The binder covered a largely nonpolar surface on Ribonuclease P protein component 2 from a Candidatus Aenigmatarchaeota archaeon, spanning helices, a neighbouring strand and adjoining loops. It was a 64-residue minibinder with three helices. All structures and binding changes described here were computed, not measured.

Target sequence: MREKKRYIVFRIHSEQPVPYHSLKSAIIDSLLEFLGENDFAKAKPRLIKNLCNGKEGFLQTSPKWVDPCKFALALVHQVADQKIIIQTIKVAGTIKSGKLALIANKKFP

Starting binder sequence: MDEDEMIEIKAEQIVETGEIMEETGMEPNSEKYKKLKEYAKKLKEALERGDKEEVRKVLEDFLS

The predicted pose of the binder on its target:
């Protein structure tokens, strides 16, 4: 049976939209620091580039690694010299469900 | 979102992370994050008191 995927759907709170390459670098660095190289390789976390628009995004991983990946996202606090909050909106089993969650969850914190 | 709101939200994220790490026994790889549970407890207590200055100081120390 194929390995199941999970999508951590998040919103970015920042003064300016966050460029993708800066966001990816910061997230990967946080994941490596939190997980270590061995667990990072097992978790295989992957940002979905075409769903990241500087204000929201999707991080793909497997069910076992969702919580560690959520923690690494929460620990990102600054990107490109601006303070940011990465707030998890939902852990979804499909991209469609994640997109629906972003629409439904337009409320501020 | 103003700076005080961002500080409070980030502090709450750290508190939640520390609580789940304690419940699950998860251990982060870096020394900085190994103290996360300690900082999470300090932040939780300061948030419950409404001590915004203590929240800021503890959070800045953890993130520095």

The binder's first helix ran from target K83 and I85 past A74 to F71. The following loop met target E33 and F34, and the other helices reached target L75 and H77. Each variant was compared with the current lead, initially the starting design.

## Variant 1: M21Y and L63A

Binder M21 packed against target F34 and F71, and binder L63 against target H77. The variant carrying M21Y and L63A was predicted to be a much weaker binder. No reliable pose emerged, so crowding by tyrosine and lost packing with alanine remained only possibilities.

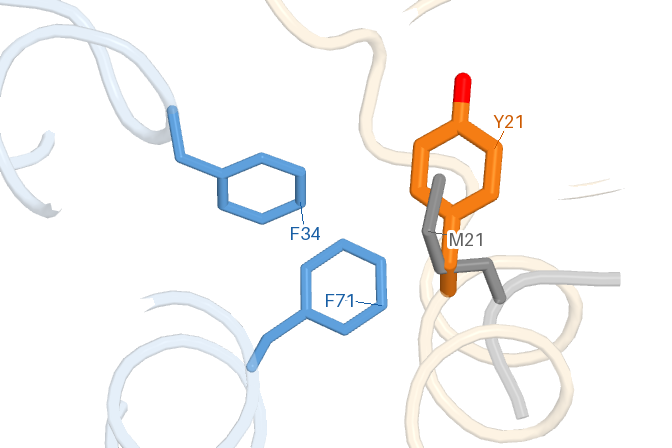
M21Y beside target F34 and F71, with the old side chain gray, the new one orange and target residues blue. These views use one predicted model apiece and draw its polar contacts as dashes; some don't hold up in repeat predictions, and the text doesn't count them.

## Variant 2: I9L and S30D

Binder I9 touched target I85, and binder S30 packed against target E33 and shared a backbone hydrogen bond with it. With I9L and S30D, modelled binding was essentially unaffected, and the lead was retained. Leucine kept I85 and added target Q87, while aspartate preserved the E33 contacts. The backbone bond apparently did not require serine.

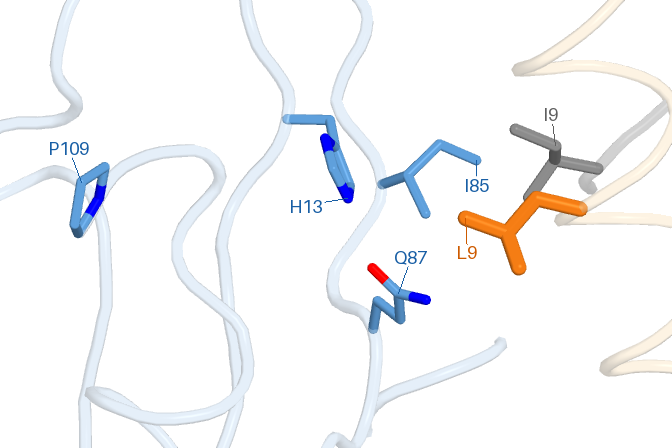
I9L with target H13, I85 and Q87.

## Variant 3: K10I and Y33R

Binder K10 hydrogen-bonded to the backbone of target A74 and V76 and lay against H77 and I85. Binder Y33 rested on target E33, F34 and L75. K10I and Y33R together weakened predicted binding. The pose was uncertain, but isoleucine cannot donate side-chain hydrogen bonds, and arginine lacks an aromatic face, so either could have contributed.

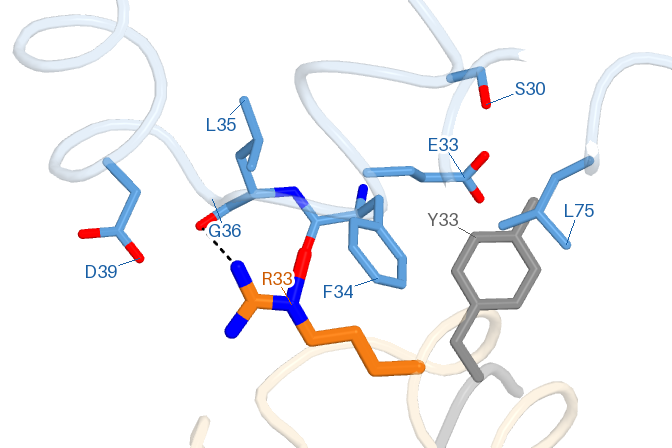
Y33R with target E33, F34, D39 and L75.

## Variant 4: T17I

Binder T17 touched target F71. The T17I variant was predicted to be a far stronger binder and became the current lead. Isoleucine kept F71 and reached target L75, although binder M21 lost contact with F71. Replacing a hydroxyl with a longer hydrocarbon branch probably suited this nonpolar patch.

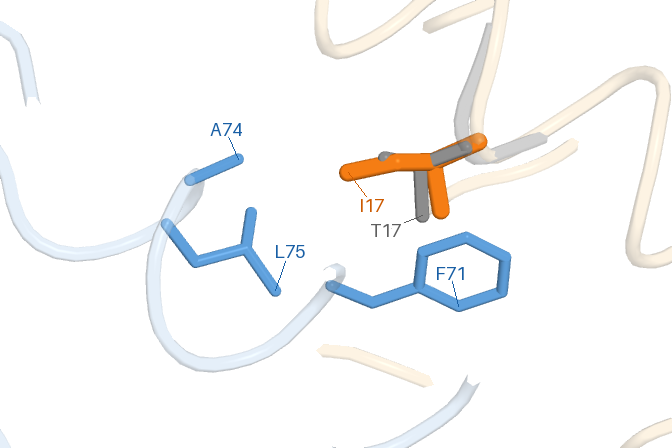
T17I with target F71, A74 and L75.

## Variant 5: I14M and L36I

Binder I14 only grazed target L75, while binder L36 packed against it. Computed binding was enhanced by I14M with L36I, and both were carried forward. Their own contacts hardly changed, and binder F62 eased away from L75. However, binder N29 and S30 gained hydrogen bonds to target E33, and binder Y33 gained one to the target's S30. The benefit may have been indirect, and neither substitution could be credited alone.

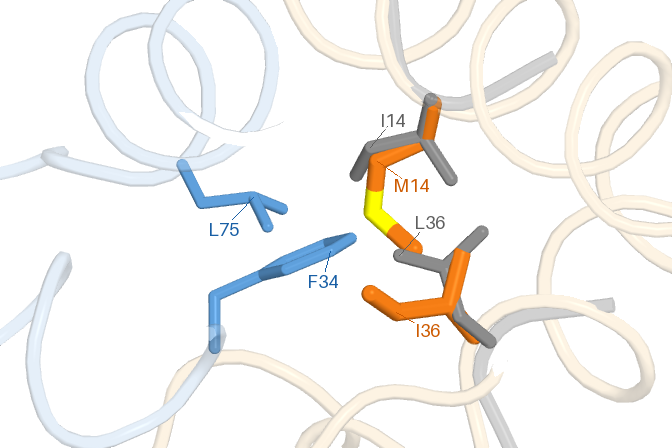
L36I and I14M with target F34 and L75.

## Variant 6: P28E and N29Q

Binder P28 lay against target F34. Binder N29 made backbone hydrogen bonds with target E33 and F34 and touched L35 and G36. P28E with N29Q sharply weakened modelled binding. Neither new residue held a steady contact, and binder M26 also left F34. Proline and asparagine have distinctive backbone preferences, so replacing them may have disturbed the loop's shape.

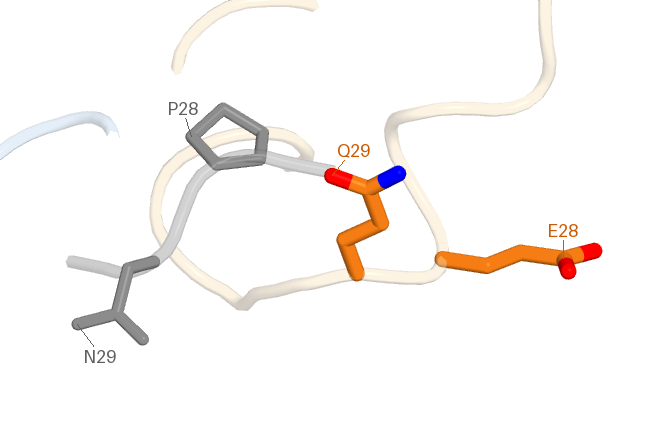
N29Q and P28E, with the old binder laid onto the new pose and no target residue close enough to draw.

## Variant 7: M6Y and F62M

Binder M6 packed against target K83, I84 and I85, while binder F62 brushed target L75. With M6Y and F62M, the variant was expected to bind much more weakly. Tyrosine lost I84, methionine made no lasting contact, and binder I17 lost L75. A rigid ring may have fitted less well than flexible M6, though F62M could also have altered the binder's packing.

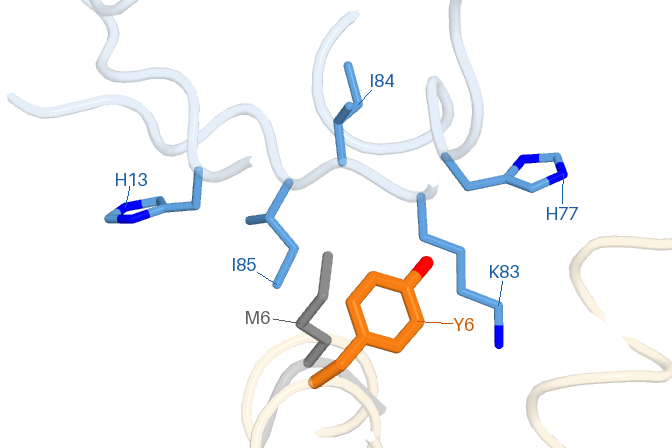
M6Y with target K83, I84 and I85.

## Variant 8: E3T

Binder E3 formed a salt bridge with target K83. Predicted binding was greatly diminished by E3T. The short, neutral threonine made no steady contact, and the distant binder S30 lost hydrogen bonds to target E33. Losing the charge pair was a plausible cause, although it did not readily explain the change in the loop.

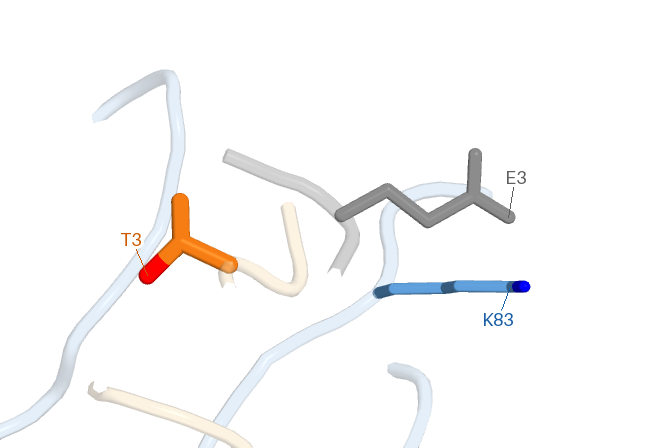
E3T with target K83.

## Variant 9: Q13I

Binder Q13 packed against target A74 and hydrogen-bonded to the backbone of target I86. Q13I weakened computed binding. Isoleucine only skimmed target A74 and I85, and the hydrogen bond disappeared. An exposed strand backbone offers polar groups, which probably made an amide more useful here than a hydrocarbon.

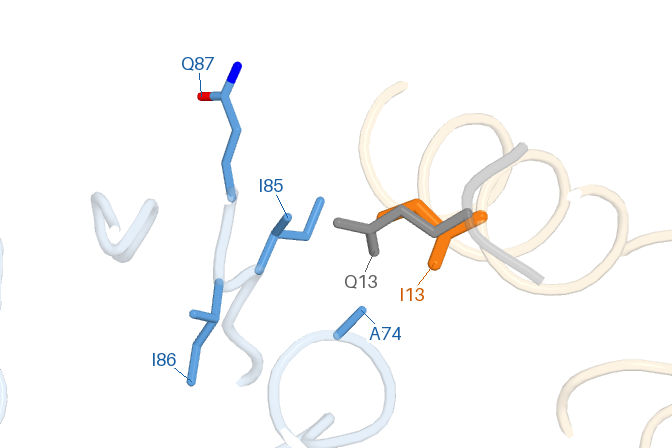
Q13I with target A74, I85 and I86.

## Variant 10: I9H and K10E

Binder I9 and K10 both touched target I85, and K10 hydrogen-bonded to the backbone of target A74 and V76. The I9H and K10E variant was predicted to be a much weaker binder. Both new residues still touched I85, but the lysine's hydrogen bonds vanished, as did that between binder Q13 and target I86. Glutamate cannot replace lysine as a donor to backbone carbonyls, a likely cost that could not be separated from the effect of histidine.

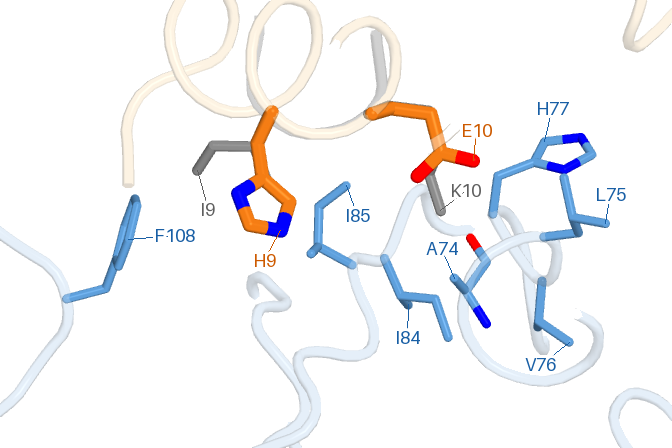
K10E and I9H with target A74, V76 and I85.

## Variant 11: S30G

Binder S30 packed against target E33 and hydrogen-bonded to it through both backbone and side chain. Modelled binding was strongly diminished by S30G. Glycine retained only the backbone bond, and binder Y33 lost its bond to the target's S30. Since aspartate had been tolerated in an earlier lead, the loop probably benefited from a small polar side chain and less flexibility than glycine allows.

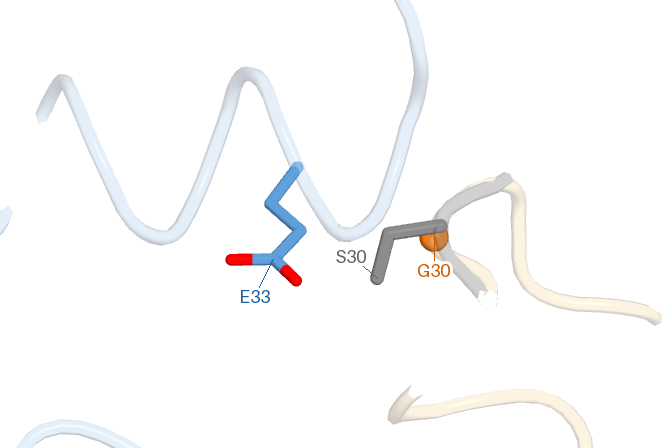
S30G with target E33.

## Variant 12: Q13F and Y33W

Binder Q13 contacted target A74 and the I86 backbone. Binder Y33 lay against target E33, F34 and L75 and hydrogen-bonded to the target's S30. Q13F with Y33W greatly weakened predicted binding. No dependable pose was found, leaving the cause open, though both substitutions added bulk and removed a hydrogen-bonding group used by the lead.

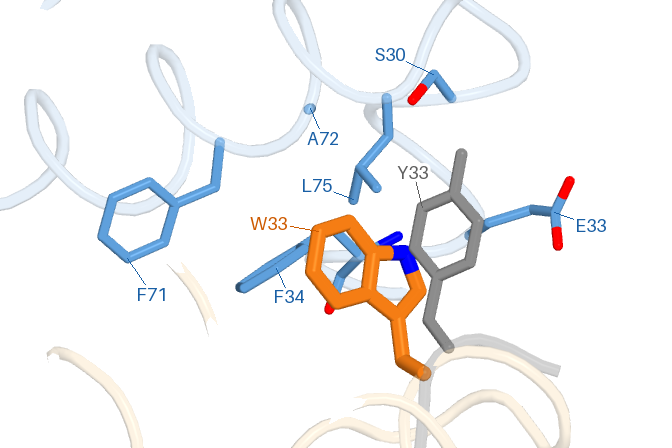
Y33W with target S30, E33, F34 and L75, the variant laid onto the earlier design's pose.

## Variant 13: Y33R and L63I

Binder Y33 contacted target S30, E33, F34 and L75, and binder L63 touched target H77. The Y33R and L63I variant was computed to bind far more weakly. Isoleucine kept H77. Arginine touched F34, hydrogen-bonded to its backbone and formed a salt bridge with target D39, but gave up tyrosine's other partners. Binder N29 also lost its backbone bonds. The new charge pair apparently could not compensate for the disrupted loop.

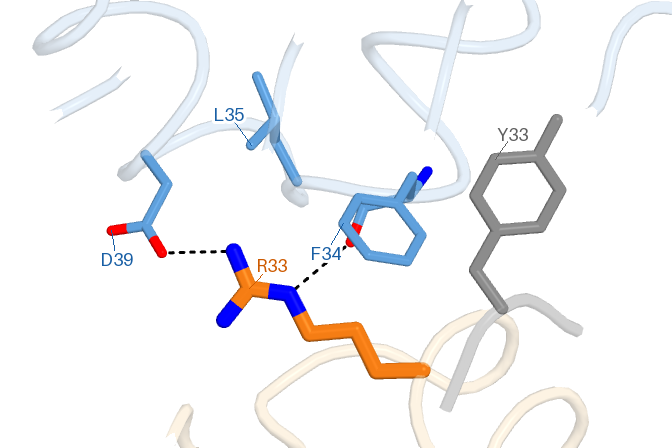
Y33R with target F34, L35 and D39, the old binder laid onto the new pose.

## Variant 14: I17V and Y33L

Binder I17 spanned target F71 and L75, while binder Y33 combined nonpolar packing with a hydrogen bond to the target's S30. Expected binding was much diminished by I17V with Y33L. Valine no longer reached L75, and leucine kept tyrosine's packing partners but lost the hydrogen bond. Either the shorter reach or the missing hydroxyl could have mattered.

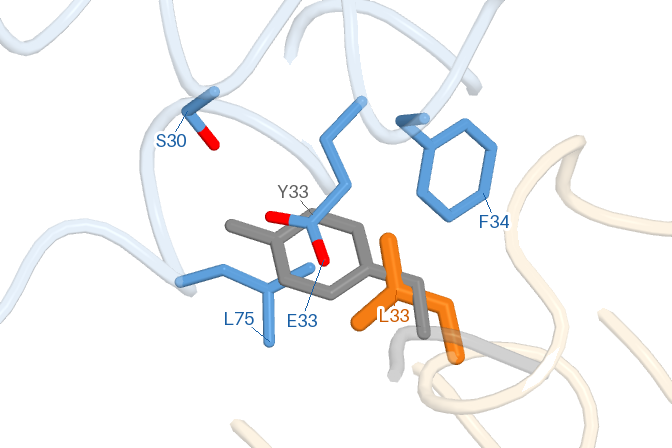
Y33L with target S30, E33, F34 and L75.

## Variant 15: K10F and S30Y

Binder K10 hydrogen-bonded to the backbone of target A74 and V76, and binder S30 to target E33. K10F with S30Y markedly weakened modelled binding. Phenylalanine packed against target L75, H77 and I85, and tyrosine against E33, but neither retained the hydrogen bonds. Aromatic packing seemed a poor exchange, even with a new salt bridge between binder E16 and target K70.

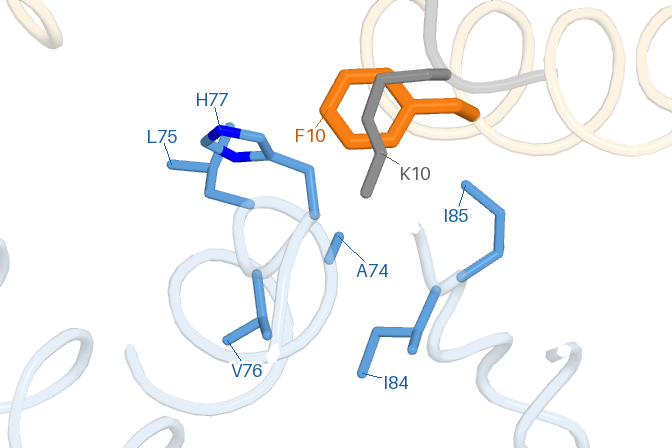
K10F with target A74, L75, V76, H77 and I85.

## Variant 16: I17M and P28Y

Binder I17 touched target F71 and L75, and binder P28 touched target F34. The variant with I17M and P28Y was predicted to be a far weaker binder. Methionine exchanged L75 for target A74. Tyrosine left F34 and merely brushed target D39, W65 and P68, while binder M26 lost F34 and P68. Both the helix fit and the loop shape may have suffered.

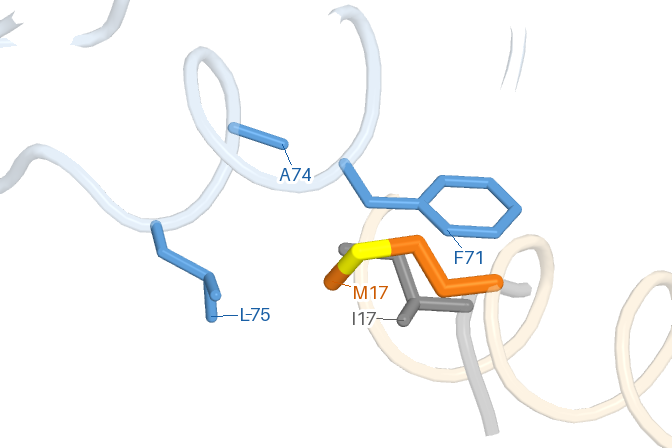
I17M with target F71, A74 and L75.

## Variant 17: K37P and L63F

Binder K37 had no steady target contact, and binder L63 packed against target H77. Computed binding was enhanced by K37P with L63F, and this variant became the current lead. Proline made no lasting contact either, and phenylalanine kept H77. An aromatic ring may have packed better against histidine, or proline may have reshaped the second helix, but the unchanged partners left the gain unexplained.

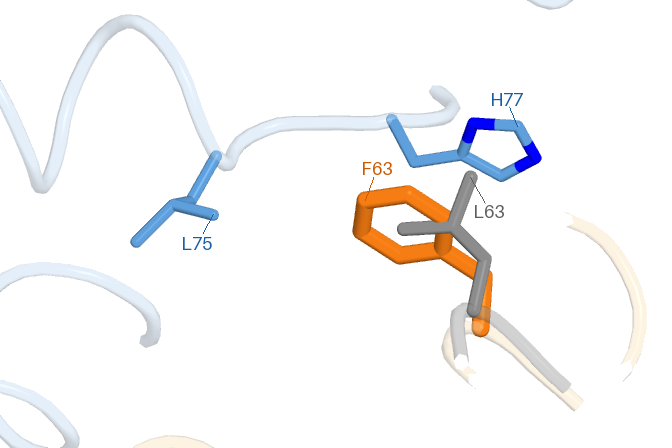
L63F with target L75 and H77.

## Variant 18: M14W and I17F

Binder M14 lightly touched target L75, and binder I17 packed against target F71 and L75. M14W with I17F greatly weakened predicted binding. Tryptophan packed against L75, while phenylalanine traded it for target A74. Binder K10 lost its bond to A74, and binder I9 left target I85, suggesting that the added bulk displaced the first helix.

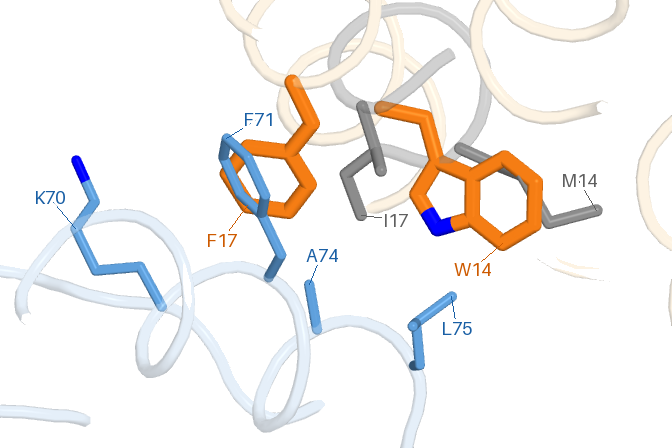
I17F and M14W with target K70, F71, A74 and L75.

## The final design

Variant 17 ranked highest overall, carrying I14M, T17I, L36I, K37P and L63F. It was predicted to bind far more strongly than the starting design, with a confidently modelled interface.

Final binder sequence: MDEDEMIEIKAEQMVEIGEIMEETGMEPNSEKYKKIPEYAKKLKEALERGDKEEVRKVLEDFFS

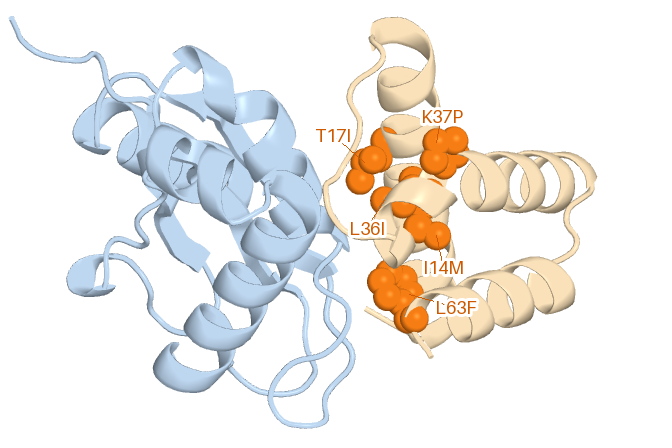
The final complex, with the target pale blue, the binder pale orange and side chains differing from the start as orange spheres.

## What the target wants from a binder

The predictions favored nonpolar packing on target F34, F71 and L75, bordered by well-placed hydrogen bonds. The clearest preference was for isoleucine at binder position 17, the only residue tried there that touched both F71 and L75. Binder M6, I9, I20, M26 and I36 supplied further nonpolar contacts, and F63 covered target H77.

The polar positions favored long hydrogen-bonding side chains: binder K10 for the target A74 and V76 backbone, and binder Q13 for that of I86. Binder E3 was also preferred to threonine, although its salt bridge to target K83 was not a steady feature of the final model. Beside target E33 and F34, the models favored binder P28 and N29, a small polar residue at 30, and tyrosine at 33, which offered both a ring and a hydroxyl.

They disfavored glycine at binder position 30 and isoleucine at 13. With less certainty, because the substitutions came in pairs, they also argued against replacing binder K10 or Y33, altering the loop at 28 and 29, or crowding the first helix with large aromatic rings.